Nanobody design against a betaproteobacterial SPOR domain-containing protein

An arginine on a loop near the target's C-terminus is the most distinctive residue of this site, offering a binder both a charged side chain and backbone hydrogen bonds. The target is a SPOR domain-containing protein from Betaproteobacteria, possibly one domain of it, and the binder is a nanobody. All structures and outcomes here are computed predictions, untested by experiment.

Target sequence: MAPPAPAPESREAEAGAKGLESRFSAGLALLEATSGPRYVVQLMMTDARDPAYIQAYLAEATRTLRPEDLFLYPSGSGDSPKVGVLYGAFQTRKEATEAMAALPANLRQFRPYVRAVESVRNDLRRRTPA

Starting nanobody: QVQLQESGGGLVQAGGSLRLTCALSERISSVDTLGWFRQPPGKEREFVASLIVDVGFKHYTDSVKGRFTISRDNAENTLYLQMNSLKTEDTAVYYCAASNYGLTRKSERYDYWGQGTQVTVSS

Folding the sequences together gives this model.
Amino acid sequence: MAPPAPAPESREAEAGAKGLESRFSAGLALLEATSGPRYVVQLMMTDARDPAYIQAYLAEATRTLRPEDLFLYPSGSGDSPKVGVLYGAFQTRKEATEAMAALPANLRQFRPYVRAVESVRNDLRRRTPA
Amino acid sequence: QVQLQESGGGLVQAGGSLRLTCALSERISSVDTLGWFRQPPGKEREFVASLIVDVGFKHYTDSVKGRFTISRDNAENTLYLQMNSLKTEDTAVYYCAASNYGLTRKSERYDYWGQGTQVTVSS
């Protein structure tokens, strides 16, 4: 039994299994927008083949952050697929930097950093056209 | 180059079920995203469902959520769409597609397409 036991019930349960699906869908919407936020905070990157760890991470993060401010996206491929966790959606780098600086200590452990949304979009490309 | 071939379409009564199959000429791991699209009569092609290959995450358009299931068999290089509780509005040509882009619902991001299979749902 890998997943952690949730502490408060409804928010953490919602962030569990349904939360992964919801957060990938939110990531899809964020990254496909043609006119929208330009910056995010990258919280962490982890192995795509361990969804229980990602679920536990989201459950912990939503103790202090709103679930709607967290986004998942796939990165890498082949032998080492990854999933990235993004926080927030900001128009300016300054806003993203301030939001990152306000993160609680437990969410800073993977050394979060500010990214342009376009840089995240570049991670979605796997292959060069033939 | 990935080639895709749909099969399993046909005529079915409303409330019925149908399973579409898409055979890939290459291993599923050679692409980033697999998807199903459909084109209803007289309308533009629209997104139905997708599967992110390396993560296994599945996404569905709202009108099919809970009724349709996308799945795959890696050993057989095959993508499926199980369609339950079919409605007349599900009548369309269904296309399978594959993408070298890691997360997308946009048809222009899909690089490889099948020729389509007709699904007709009668009342």

Numbering is sequential along each chain, without an antibody scheme. The arginine is target Arg126, and the site also includes a helix running from Glu21 to Glu32 and a strand carrying Tyr73 and Pro74. Every substitution is in the binder.

1. Ser30→Ile in CDR1 comes with Asp54→Ser in CDR2. Ser30 makes a backbone hydrogen bond to target Arg127, and Asp54 rests against target Pro81. My read of the prediction is a gain in affinity, and this variant becomes the running best. Ile30 has no consistent contact, and Ser54 only grazes target Pro74 and Pro81. The contacts do not explain the gain, and neither substitution can be credited alone.

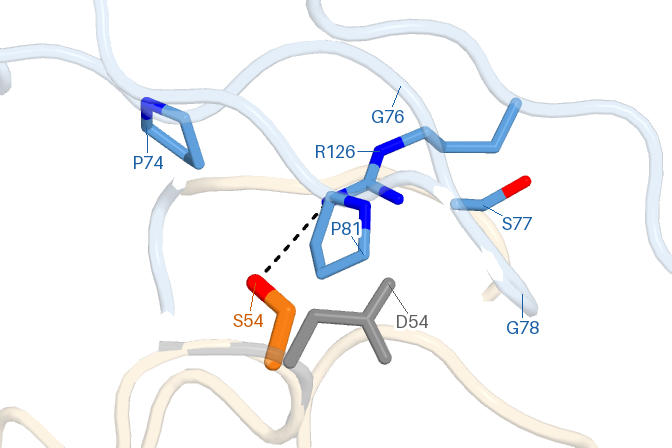
Asp54→Ser near target Pro74 and Pro81, with the old side chain gray, the new one orange and target residues blue. Only one of the repeated predictions is pictured each time, with dashes for its possible hydrogen bonds; only those that persist from model to model count as bonds in the text.

2. Glu108→Ser changes a CDR3 residue that has no lasting contact with the target. Predicted association is on par with the running best, which stays unchanged. Serine also makes no regular contact, so this charge probably matters little to the interface.

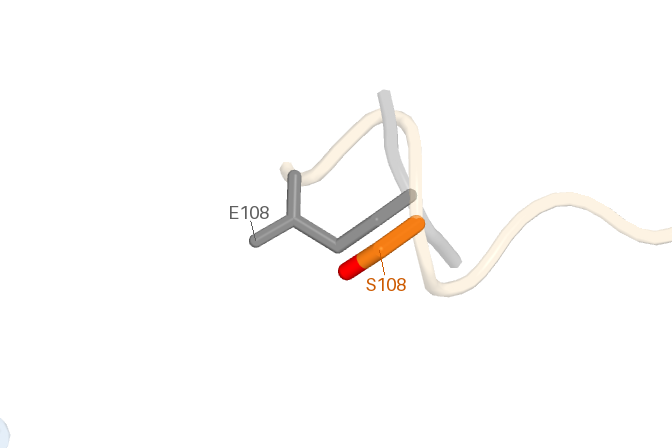
Glu108→Ser, with no target residue close enough to draw.

3. Tyr101→Phe and Gly102→Arg alter neighbors in CDR3. Tyr101 lies against target Leu124 and Arg125 and hydrogen-bonds to the backbone of Arg121, while Gly102 makes a backbone-to-backbone hydrogen bond with Leu124. With the running best as the baseline, the pair lowers predicted affinity and is dropped. The variant cannot be placed reliably on the target. The lost hydroxyl, the added bulk or both could be responsible.

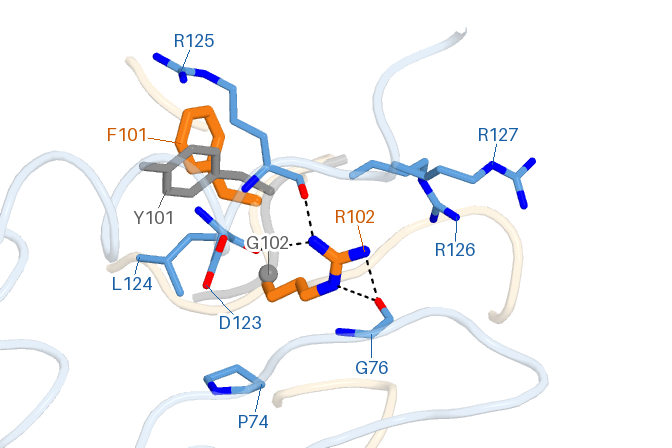
Tyr101→Phe and Gly102→Arg beside target Leu124, Arg125 and Arg126.

4. Gly102→Glu alone replaces the glycine bonded to the backbone of target Leu124. It is expected to weaken binding greatly and is not kept. No dependable binding geometry emerges, even with an acidic group placed near target Arg126. The close backbone approach may leave little room for a side chain, or may need a conformation that glycine adopts most easily.

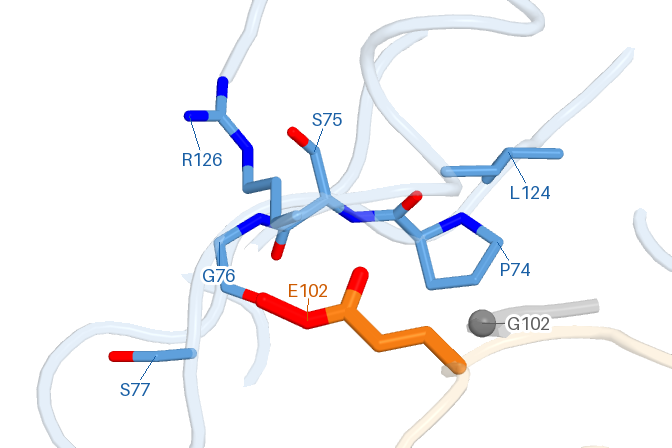
Gly102→Glu near target Pro74, Leu124 and Arg126.

5. Ile52→Thr changes a CDR2 residue that sits against target Pro74. The prediction is a much better binder, and it becomes the running best. Thr52 keeps the same contact, so the contacts alone do not account for the gain. Threonine retains isoleucine's branched shape while being smaller and more polar, which may let the loop settle more comfortably over the proline.

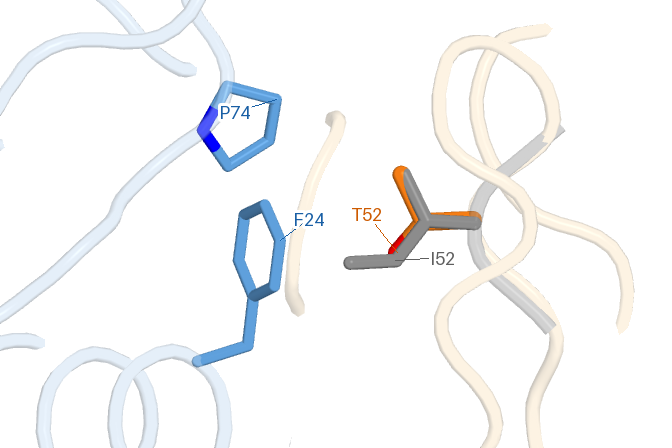
Ile52→Thr beside target Phe24 and Pro74.

6. Phe57→Gly in CDR2 is paired with Lys106→Arg in CDR3. Phe57 covers target Glu21, Phe24 and Ser25, while Lys106 leans on target Glu32 and hydrogen-bonds to its backbone. I read this as a large predicted loss in affinity, and the pair is discarded. The modelled placement is uncertain. Stripping the ring from the helix face seems the likelier cause, though the two effects are not separated.

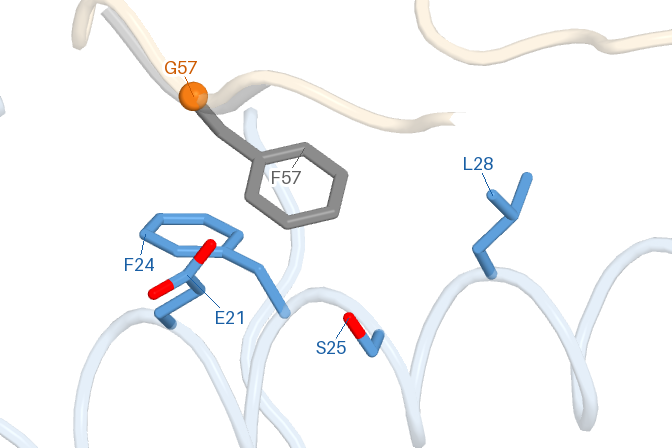
Phe57→Gly, laid onto the earlier design's pose, with target Glu21, Phe24, Ser25 and Leu28.

7. Asp32→Phe in CDR1 comes with Ser54→Ala in CDR2. Binder Asp32 lies along target Arg126 and forms a salt bridge with it, and Ser54 now touches target Pro81. Predicted association is strongly disfavored relative to the running best, so neither is retained. No trustworthy complex is obtained. Phenylalanine cannot form the salt bridge, a plausible cause, but the loss of the serine hydroxyl may contribute.

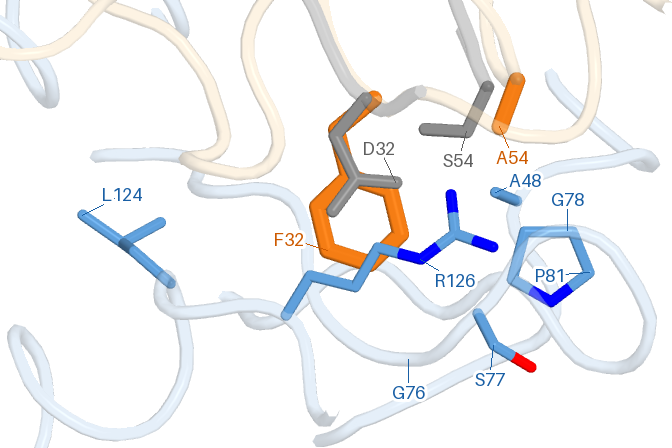
Asp32→Phe and Ser54→Ala with target Pro81 and Arg126.

8. Val55→Tyr in CDR2 accompanies Gly102→Lys. Val55 nestles against target Phe24 and Ala48, and Gly102 holds its backbone bond to target Leu124. Against the running best, the pair sharply lowers computed affinity and is set aside. The binder finds no well-defined position. Every side chain tried at 102 so far accompanies a loss, whatever its charge, so lysine could suffice to explain this one. The effect of Tyr55 remains unknown.

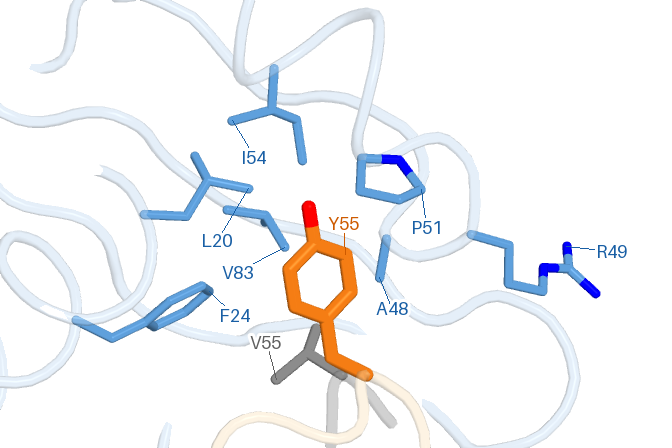
Val55→Tyr near target Phe24, Ala48 and Val83.

9. Tyr101→Phe alone removes the hydroxyl from the ring resting on target Leu124 and Arg125. It is expected to weaken binding, and tyrosine stays. Phe101 keeps both contacts, which suggests that the hydroxyl itself contributes. The hydrogen bond to target Arg121 noted in variant 3 could be the reason, although it is not evident in the current running best.

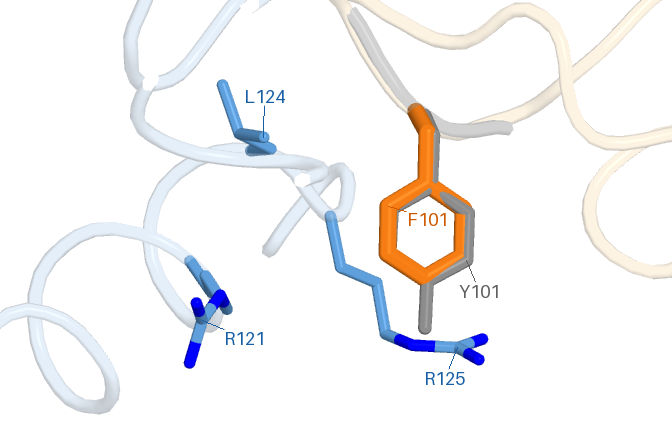
Tyr101→Phe with target Arg121, Leu124 and Arg125.

10. Phe57→Tyr is combined with Arg105→Gln in CDR3. Phe57 spans target Glu21, Phe24 and Ser25, while Arg105 touches target Leu28 and makes both a salt bridge and a backbone hydrogen bond with target Glu32. The variant is predicted to be on par with the running best and is not adopted. Tyr57 preserves the ring's contacts, and Gln105 retains only the backbone bond. That salt bridge may be dispensable, unless tyrosine offsets its loss.

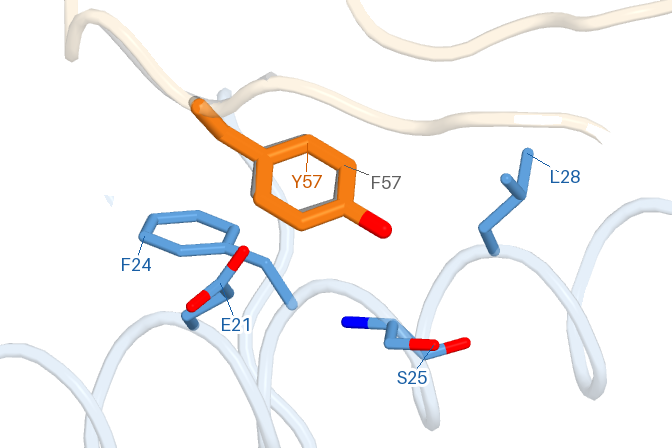
Phe57→Tyr against target Glu21, Phe24, Ser25 and Leu28.

11. Tyr101→Arg puts a flexible, charged side chain in place of the ring on target Leu124 and Arg125. My read is a large drop in predicted affinity, so it goes no further. The model gives no reliable arrangement. Arginine probably covers this surface less well and brings positive charge to an already basic stretch. Its larger penalty compared with phenylalanine suggests that the ring matters as well as the hydroxyl.

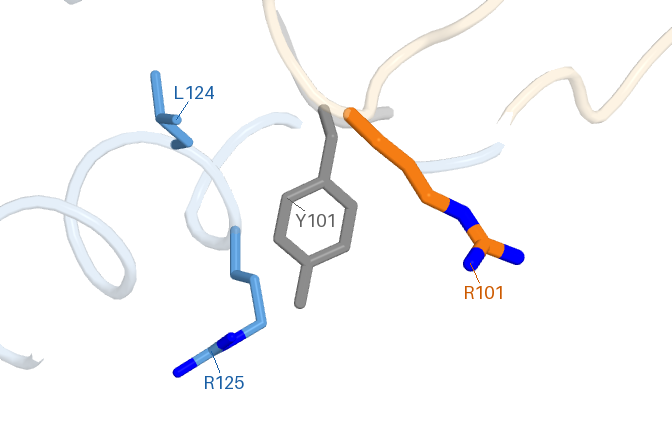
Tyr101→Arg beside target Leu124 and Arg125.

12. Asp32→Glu lengthens the binder's acidic partner for target Arg126. Predicted association is favored over the running best, and this variant takes its place. Binder Glu32 keeps both the side-chain contact and the salt bridge. Its extra methylene may let the carboxylate meet the arginine at a better distance or angle.

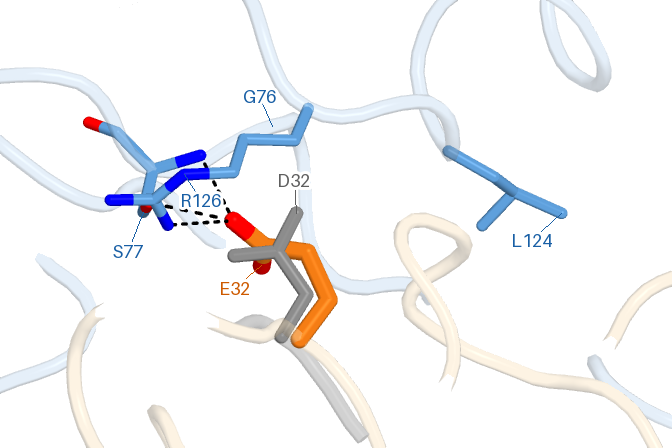
Binder Asp32→Glu near target Leu124 and Arg126.

13. Phe57→Lys replaces the ring lying across target Glu21, Phe24 and Ser25. Relative to the running best, it lowers predicted affinity by a wide margin and is rejected. The binding mode becomes uncertain. Any attraction to target Glu21 apparently fails to make up for a broad, flat surface against the helix.

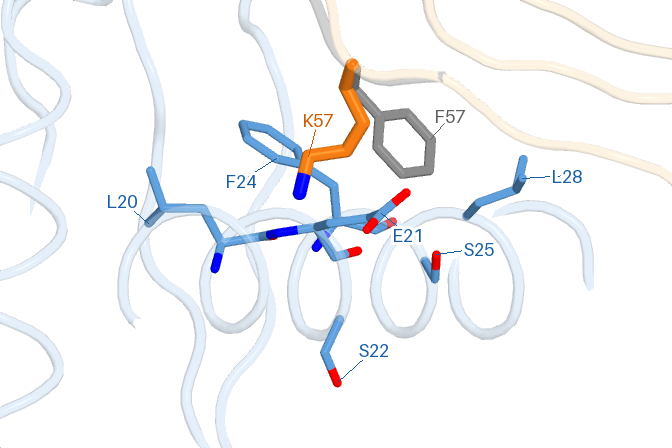
Phe57→Lys, laid onto the earlier design's pose, with target Glu21, Phe24 and Ser25.

14. Phe57→Met comes with Lys58→Arg, also in CDR2. Phe57 contacts target Glu21, Phe24 and Ser25, whereas Lys58 only brushes Glu21. The pair is expected to weaken binding greatly and is not carried forward. Met57 reaches Glu21 and Phe24 but misses Ser25, Arg58 makes no persistent contact, and binder Leu103 loses touch with target Tyr73. Hydrophobicity without a ring may be insufficient at 57, though Arg58 could share the blame.

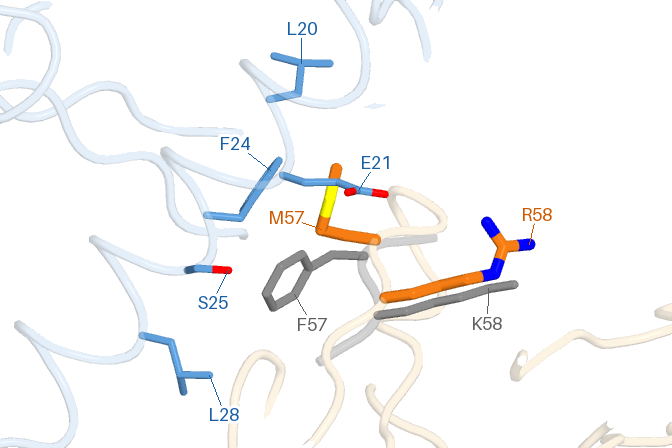
Phe57→Met and Lys58→Arg near target Glu21, Phe24 and Ser25.

15. Leu103→Arg changes the CDR3 residue seated among target Leu28, Tyr73, Pro74 and Leu124. The prediction is a far poorer binder than the running best, and leucine stays. No convincing fit to the target is found. This largely nonpolar pocket probably cannot accommodate a longer side chain with a buried charge.

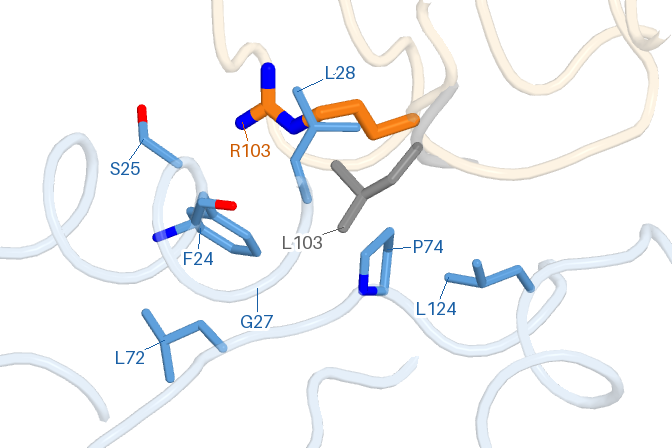
Leu103→Arg, laid onto the earlier design's pose, among target Leu28, Pro74 and Leu124.

The best design overall is variant 12, carrying Ser30→Ile, Asp32→Glu, Ile52→Thr and Asp54→Ser. It is predicted to bind far better than the starting nanobody, and its interface is modelled with confidence.

Final nanobody: QVQLQESGGGLVQAGGSLRLTCALSERISIVETLGWFRQPPGKEREFVASLTVSVGFKHYTDSVKGRFTISRDNAENTLYLQMNSLKTEDTAVYYCAASNYGLTRKSERYDYWGQGTQVTVSS

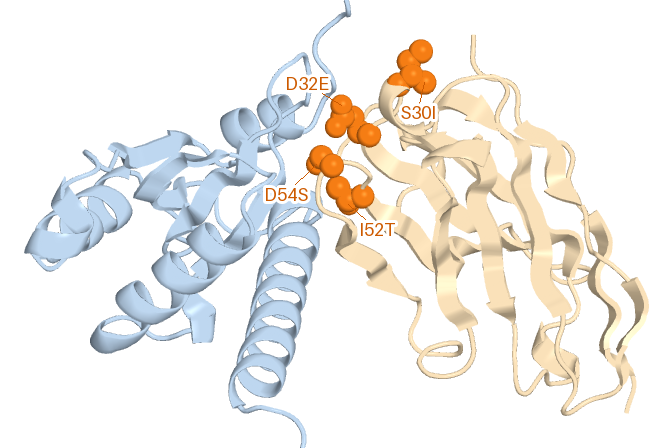
The whole final complex, with the target pale blue, the binder pale orange and side chains that differ from the start as orange spheres.

The predictions favor a binder that grips the target's Leu124–Arg126 stretch while covering the nearby helix. In CDR3, that means tyrosine at 101 against target Leu124 and Arg125, glycine at 102 for the close backbone bond, and leucine at 103 in the nonpolar pocket. Target Arg126 takes backbone hydrogen bonds from binder residues 29, 30 and 100, and suits an acid at binder position 32, with glutamate preferred to aspartate.

In CDR2, they favor threonine over isoleucine at 52, against target Pro74, and an aromatic ring at 57, against target Glu21, Phe24 and Ser25. Ile30 and Ser54 are supported only as a pair. Binder residues 104 to 106 engage target Glu32, but the charge at 105 may be negotiable, as is that at 108. The changes to avoid, on these predictions, are adding a side chain at 102, losing the ring at 57 or the hydroxyl at 101, placing positive charge at 57, 101 or 103, and probably removing the acid that faces target Arg126.